The target was a DUF4404 family protein from Pseudomonadota.

Target sequence: MLQPAEIQQRFSQIQQTVNQAEEVTRNDQGAPSDIRDCIQKIAHEMPEAQRVMQSNDQSNIIECIDRLEEMGDEVKRMCRTSQPSPQVASVVTRVHDVLSELKHQLH

Starting nanobody, numbered sequentially along the chain: QVQLVESGGGLVQAGGSLRLSCAASGSISSTSSMGWYRQAPGKQRELVAAITSSGGTLYADSVKGRFTISRDNAKNTVYLQMNSLKPGDTAVYYCNLWQWSGGRFGSYWGQGTQVTVSS

This is the structural model for those sequences.
């Protein structure tokens, strides 16, 4: 089981990855609107998720990451159907991967 | 599933106000988030405002100080008070709800309501 400091470090990396994905999807005129919207929704959830990750409530932490990872799964599915640019596909895949990694480390 | 019904759009002069409502029905999670997006002709859909079930808000920079989002959790209804409207606010406004139910993420959209701001 990860220690609280390790959870915070991993979540900080997730925050940076989501910020990068927001920038890429905002700047790519061809980015599908569904992908950009979903990345924005993940970003919108980050402040509440940060608060939860700082708690001692392990089951709430797991539930929170499970919800975020499902959003990562959804945006990755959108890449399969909309075929965005390589730059957009890359950042979406990375968002999915960092969320999935933390989920597996907490289960 | 989830159905969303928007109301309150219309034609208004610049400087005027409108209040949009969106009622959600169906299987609504206690952790759902709701928001408003808008799309003008020829432009990408953009987030206007969003609110979590706990009341946390987010606004686009272009509407801060003029628009206020609020939510009645008992009615599963989100509101957008739009003051000091400008012609650049003209768009179709869409209500959106996103949530997790049964371990699955879901995102649901209304049909949209037209807001037209004349100069």
């Amino acid at each position: 089981m990860l220690q609280p400091a390790e959870i915070q470090q991993r979540f900080s990396q997730i925050q940076q990855t989501v910020n990068q994905a927001e920038e890429v999807t905002r700047n790519d005129q061809g980015a599908p609107s569904d992908i950009r919207d979903c990345i924005q929704k993940i970003a919108h959830e980050m402040p509440e998720a940060q608060r939860v990750m700082q708690s001692n409530d392990q089951s709430n932490i797991i539930e929170c990451i499970d919800r975020l990872e499902e959003m990562g799964d959804e945006v990755k599915r959108m890449c399969r159907t909309s075929q965005p640019s390589p730059q957009v596909a890359s950042v979406v895949t990375r968002v999915h991967d960092v969320l999935s990694e933390l989920k597996h480390q907490l289960h | 599933q989830v159905q969303l019904v928007e109301s309150g759009g219309g034609l208004v002069q610049a400087g005027g106000s409108l209040r949009l409502s969106c009622a959600a029905s169906g299987s609504i999670s206690s952790t759902s988030s709701m928001g408003w997006y808008r799309q003008a002709p020829g432009k990408q859909r953009e987030l206007v405002a969003a609110i979590t079930s706990s009341g946390g808000t987010l606004y686009a920079d272009s509407v801060k100080g003029r628009f206020t989002i609020s939510r009645d959790n008992a009615k599963n209804t989100v509101y957008l008070q739009m003051n000091s409207l400008k012609p650049g606010d003209t768009a179709v406004y869409y209500c959106n709800l996103w949530q997790w139910s049964g371990g699955r993420f879901g995102s649901y959209w209304g049909q949209g309501t037209q807001v037209t701001v004349s100069s």

All structures and changes in binding described here were computed, and none was measured experimentally.

## Design 1: Ser107Asn

Ser107Asn, in the binder's CDR3, ranked worse than the starting nanobody, which remained the working design. Ser107 had hydrogen-bonded to target Lys41, and the mutant could not be placed reliably on the target. Asparagine can also accept a hydrogen bond, but its extra length may have fitted poorly.

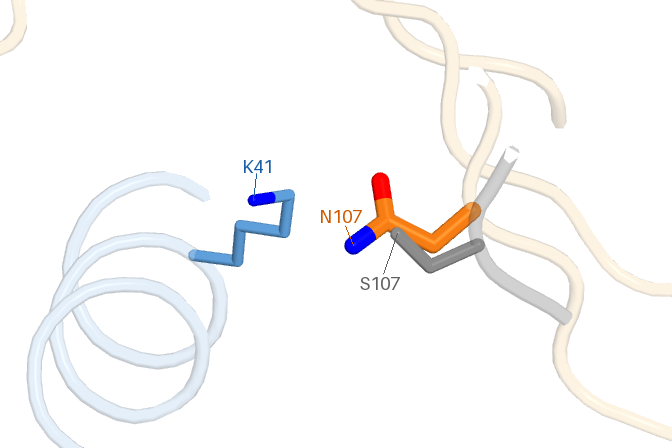
Ser107Asn is shown beside target Lys41, with the old side chain in gray, the new one in orange and target residues in blue. Here and below, any dashes link polar atoms that lie close in one sampled model; a bond that most other predictions lack is treated as absent in the text.

## Design 2: Trp98Lys

With Trp98Lys in CDR3, predicted affinity decreased, and the mutation was dropped. The tryptophan had rested against target Lys41 and His44 and hydrogen-bonded to Glu45. No dependable binding mode emerged for the mutant. Lysine probably could not replace the broad ring surface, and it would have brought a like charge near target Lys41.

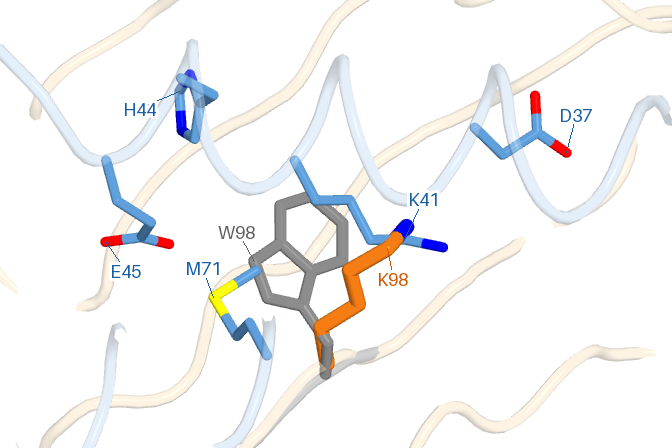
Trp98Lys is overlaid on the earlier pose, near target Lys41, His44 and Glu45.

## Design 3: Ser33Gly

The CDR1 mutation Ser33Gly came out behind in the prediction and was not kept. Binder Ser33 had formed a hydrogen bond with target Glu45. The new complex was uncertain, but losing the hydroxyl and loosening the backbone were both plausible costs.

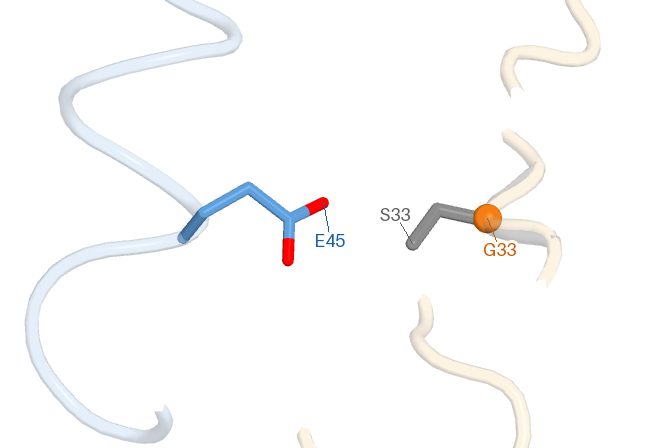
Ser33Gly is superimposed on the earlier pose beside target Glu45.

## Design 4: Phe105Met

The modelled interface deteriorated with Phe105Met, so CDR3 kept its phenylalanine. That ring had lain against target Glu70, Met71 and Glu74. Methionine's contacts could not be established, although a flexible chain might cover this patch less well than a flat ring.

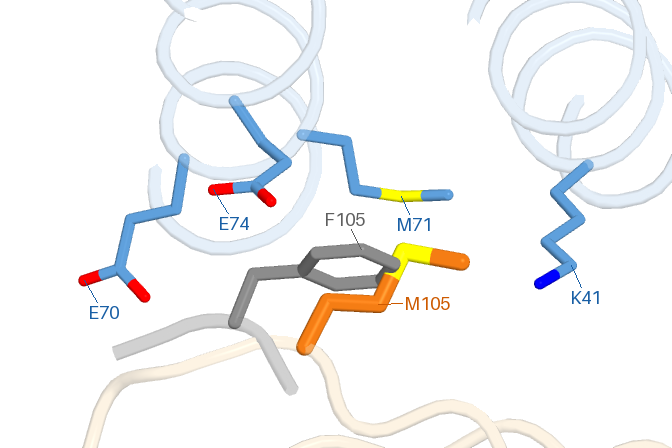
Phe105Met appears with target Lys41, Glu70, Met71 and Glu74.

## Design 5: Leu58Lys

A binder carrying Leu58Lys in CDR2 was predicted to bind more weakly and was set aside. Leu58 had packed against target His44, whereas the mutant had no well-defined placement. A long, positively charged side chain may have been a poor neighbour for the histidine ring.

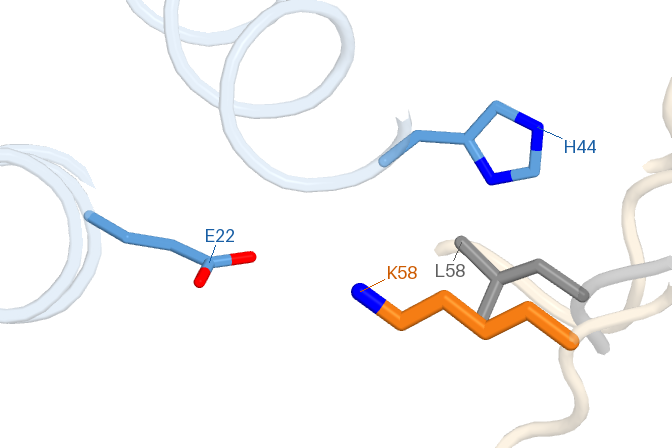
Leu58Lys is drawn with target Glu22 and His44.

## Design 6: Phe105Ile

Phe105Ile ranked worse than the working design and was discarded. It removed the CDR3 ring that had covered target Glu70, Met71 and Glu74, and gave no trustworthy complex. Together with the methionine result, this suggested that hydrophobicity alone was insufficient and that aromatic shape or size mattered.

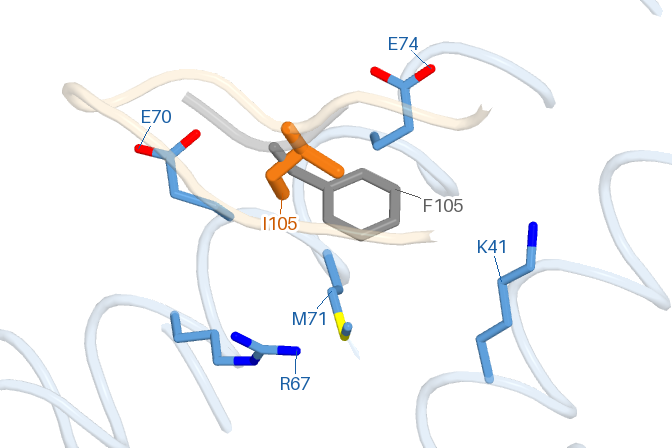
Phe105Ile is shown among target Lys41, Arg67, Glu70, Met71 and Glu74.

## Design 7: Thr52Ile and Trp100Arg

Combining Thr52Ile in CDR2 with Trp100Arg in CDR3 decreased predicted affinity, and the pair was not adopted. Binder Thr52 had leaned on target His44. Binder Trp100 had packed against target Arg67, Glu70 and Met71 and hydrogen-bonded to the Arg67 backbone. The new contacts were unresolved, and neither mutation could be blamed individually.

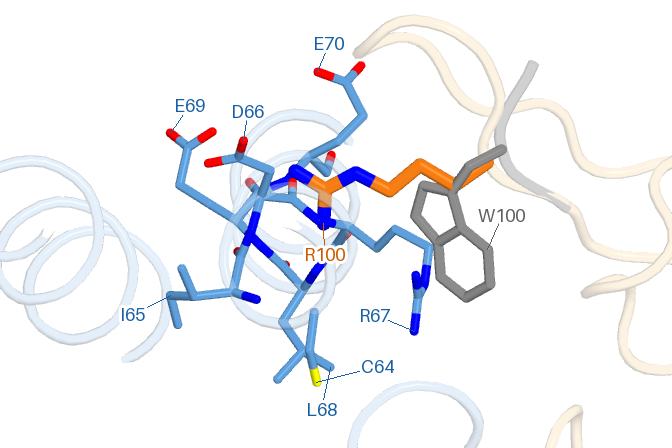
Trp100Arg is overlaid on the earlier pose beside the target stretch from Cys64 to Glu70.

## Design 8: Gly56Ser and Trp100Arg

Gly56Ser in CDR2, paired with Trp100Arg in CDR3, came out behind in the prediction, leaving the working design unchanged. Binder Gly56 had only grazed target His44, while Trp100 had covered target Arg67, Glu70 and Met71. Without a reliable structure, the effect of replacing the ring could not be separated from that of replacing the glycine.

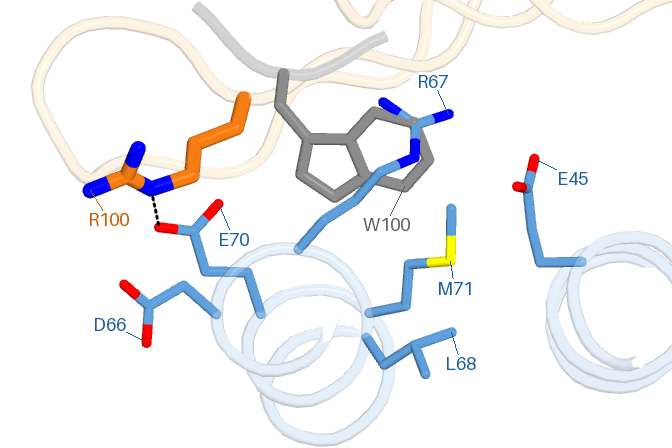
Trp100Arg appears with target residues including Glu45, Arg67, Glu70 and Met71.

## Design 9: Asn96Pro

Asn96Pro, at the base of CDR3, was predicted to weaken binding and was dropped. The asparagine had hydrogen-bonded to target Lys41, and the mutant's position on the target was uncertain. Proline has no side-chain group to make that bond and may also have distorted the backbone.

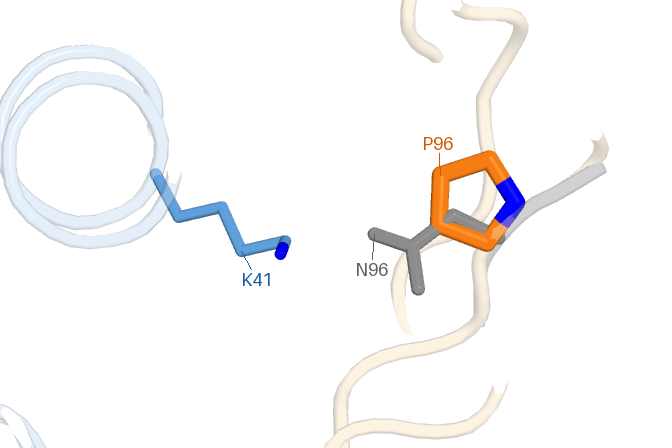
Asn96Pro is superimposed on the earlier pose next to target Lys41.

## Design 10: Gly56Ala and Asn96Leu

With Gly56Ala in CDR2 and Asn96Leu in CDR3, the modelled interface deteriorated, and neither was kept. Binder Gly56 had made marginal contact with target His44, and binder Asn96 had bonded to target Lys41. No clear binding mode was obtained. Leucine would have denied the lysine a polar partner, although the alanine could also have contributed.

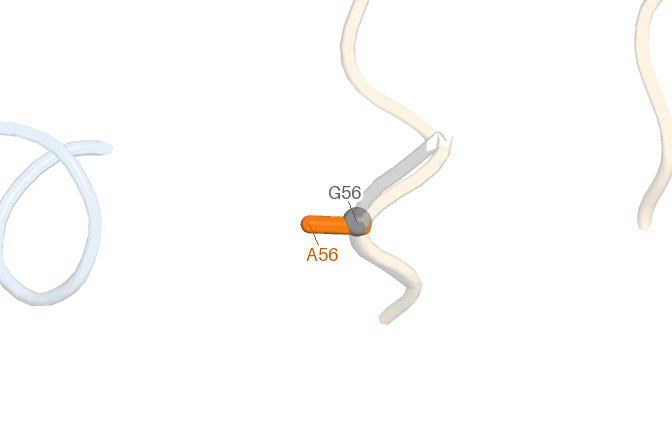
Gly56Ala is overlaid on the earlier pose, with no target residue close enough to draw.

## Design 11: Asn96Ser

Asn96Ser in CDR3 ranked better and became part of the working design. Serine preserved the hydrogen bond to target Lys41, and the binder's framework Tyr37 gained one to the backbone of target Asp37. A smaller polar residue may have let the surfaces settle together while still satisfying the lysine, which proline and leucine side chains could not do.

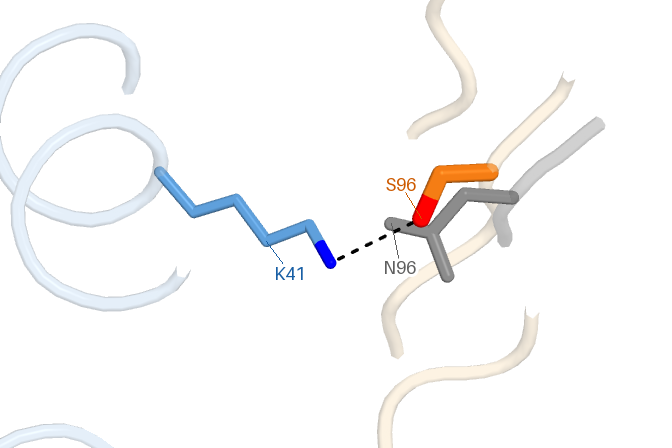
Asn96Ser is shown beside target Lys41.

## Design 12: Gly103Glu

Adding Gly103Glu to the new working design sharply decreased predicted affinity, so the glycine stayed. This CDR3 residue had only brushed target Glu70, and the mutant could not be positioned with confidence. Repulsion between the glutamates, or a loop shape that depended on glycine, could have explained the loss.

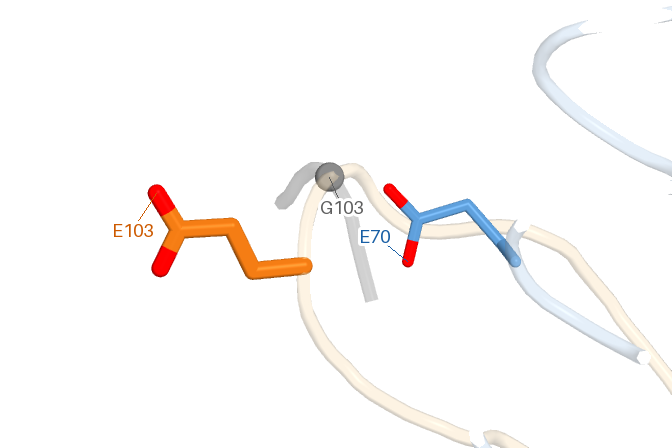
Gly103Glu is laid over the earlier pose near target Glu70.

## Design 13: Thr52Ile

Thr52Ile, this time as a single CDR2 mutation, came out far ahead in the prediction and was carried forward. In the working design, Thr52 had scarcely reached target Glu45, whereas isoleucine packed against both Glu45 and Glu48. Binder Ser54 also came to rest on target Glu48, and binder Tyr37 exchanged its contacts with target Asp37 for a hydrogen bond to His44. The larger nonpolar side chain probably filled space along the carbon portions of the glutamates, a benefit unseen in Design 7, which carried Trp100Arg and lacked Asn96Ser.

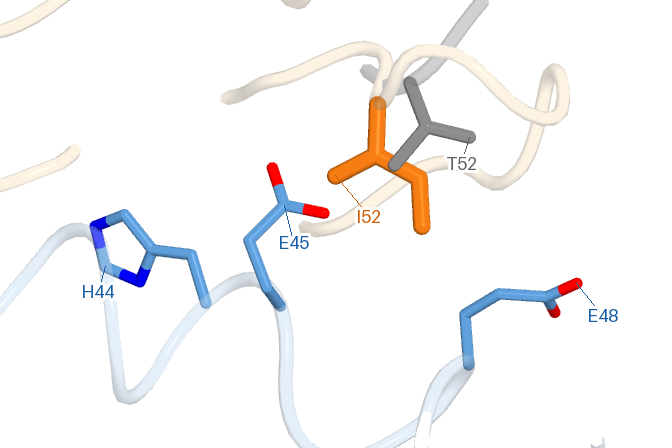
Thr52Ile is drawn with target His44, Glu45 and Glu48.

## Design 14: Ser107Gln

The CDR3 mutant Ser107Gln was predicted to bind much more weakly and was discarded. The binder adopted a different pose, in which glutamine hydrogen-bonded to target Gln16 in place of serine's bond to target Lys41. As with asparagine, the longer side chain apparently did not suit the original site.

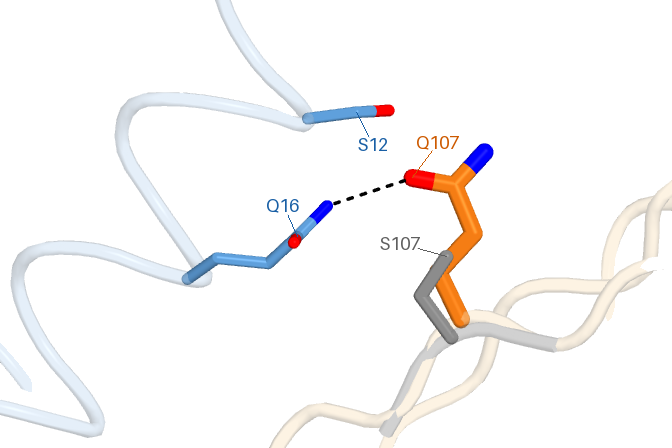
Ser107Gln appears near target Ser12 and Gln16, with the old binder overlaid on the new pose.

## Design 15: Ser107Asp

Predicted affinity decreased with Ser107Asp, and serine was retained. Aspartate replaced the hydrogen bond to target Lys41 with a salt bridge and packing, so the contacts alone did not explain the result. All three replacements at this position were larger than serine, which suggested a preference for a small residue.

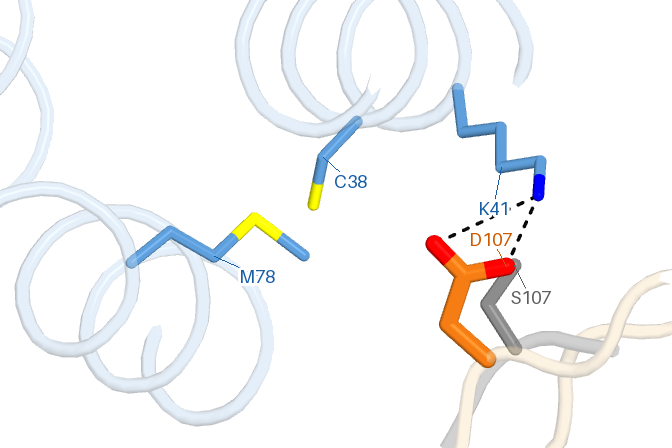
Ser107Asp is shown with target Cys38, Lys41 and Met78.

## Design 16: Gly103Ser and Phe105Ile

The CDR3 pair Gly103Ser and Phe105Ile ranked far worse and was set aside. Binder Gly103 had lightly touched target Glu70, and binder Phe105 had covered target Glu70, Met71 and Glu74. The mutant complex was poorly defined. Both positions had already proved sensitive, but their shares in this loss could not be separated.

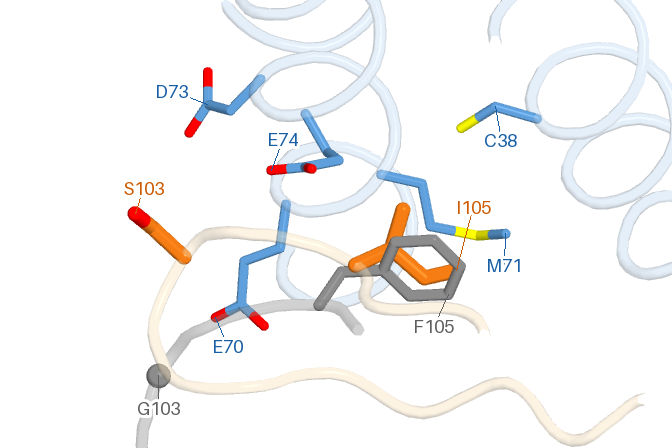
Gly103Ser and Phe105Ile are superimposed on the earlier pose near target Glu70, Met71 and Glu74.

## Design 17: Ile52Ala

Ile52Ala in CDR2 came out behind in the prediction, so isoleucine stayed. Alanine lost the packing against target Glu45 and Glu48 and only skimmed His44. Binder Ser54 and Leu47 lost their packing against target Glu48 and His44, respectively. Binder Tyr37 returned from target His44 to Asp37, and the binder's Leu47 backbone gained a hydrogen bond to target Gln40. These gains apparently did not compensate, supporting a need for nonpolar bulk at position 52.

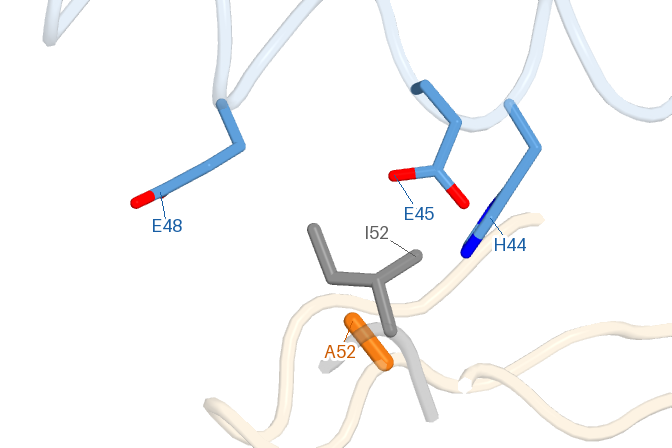
Ile52Ala is drawn with target His44, Glu45 and Glu48.

## Design 18: Leu58Ser and Trp100Arg

With Leu58Ser in CDR2 and Trp100Arg in CDR3, the modelled interface improved, and both were kept. Ser58 still packed against target His44 and added a hydrogen bond to it. Arg100 gave up tryptophan's contacts with target Glu45, Arg67 and Met71, but stayed against Glu70 and formed a salt bridge with it. Target Arg67 instead hydrogen-bonded to binder Ser33 and the backbone of binder Thr31, while binder Tyr37 switched its hydrogen bond from target His44 to the Asp37 backbone.

The new polar contacts may have outweighed the lost ring packing, but neither mutation was tested alone. Trp100Arg had appeared in two pairs that ranked worse, so its value may have depended on the surrounding sequence.

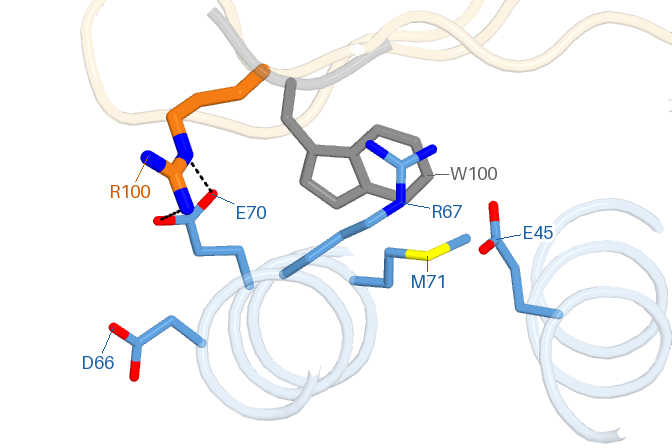
Trp100Arg is shown among target Glu45, Asp66, Arg67, Glu70 and Met71.

## The final design and the target's preferences

Design 18 was the best overall and ranked far better than the starting nanobody. It carried Thr52Ile, Leu58Ser, Asn96Ser and Trp100Arg, and its interface was predicted with confidence.

Final sequence: QVQLVESGGGLVQAGGSLRLSCAASGSISSTSSMGWYRQAPGKQRELVAAIISSGGTSYADSVKGRFTISRDNAKNTVYLQMNSLKPGDTAVYYCSLWQRSGGRFGSYWGQGTQVTVSS

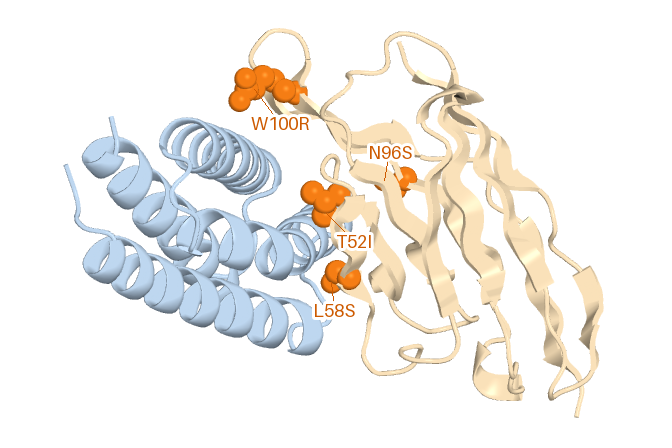
The final complex is shown with the target in pale blue, the binder in pale orange and the mutated side chains as orange spheres.

On this largely helical surface, the predictions favored small polar residues at binder positions 96 and 107, both bonding to target Lys41, and serine at position 33, facing target Glu45 and Arg67. They favored aromatic rings at binder positions 98, against target Lys41, and 105, against target Met71 and Glu74. The clearest single gain came from nonpolar bulk at binder position 52, beside target Glu45 and Glu48. Binder Ser58 and Arg100 were favored as a pair, engaging target His44 and Glu70. Framework residues, including the binder's Tyr37, Arg45 and Leu47, extended the interface around target Asp37 and Gln40 but were never varied.

The predictions disfavored the tested replacements of binder Trp98, Gly103 and Phe105, as well as glycine at position 33, lysine at 58, loss of the polar group at 96 and larger side chains at 107, even one that added a salt bridge.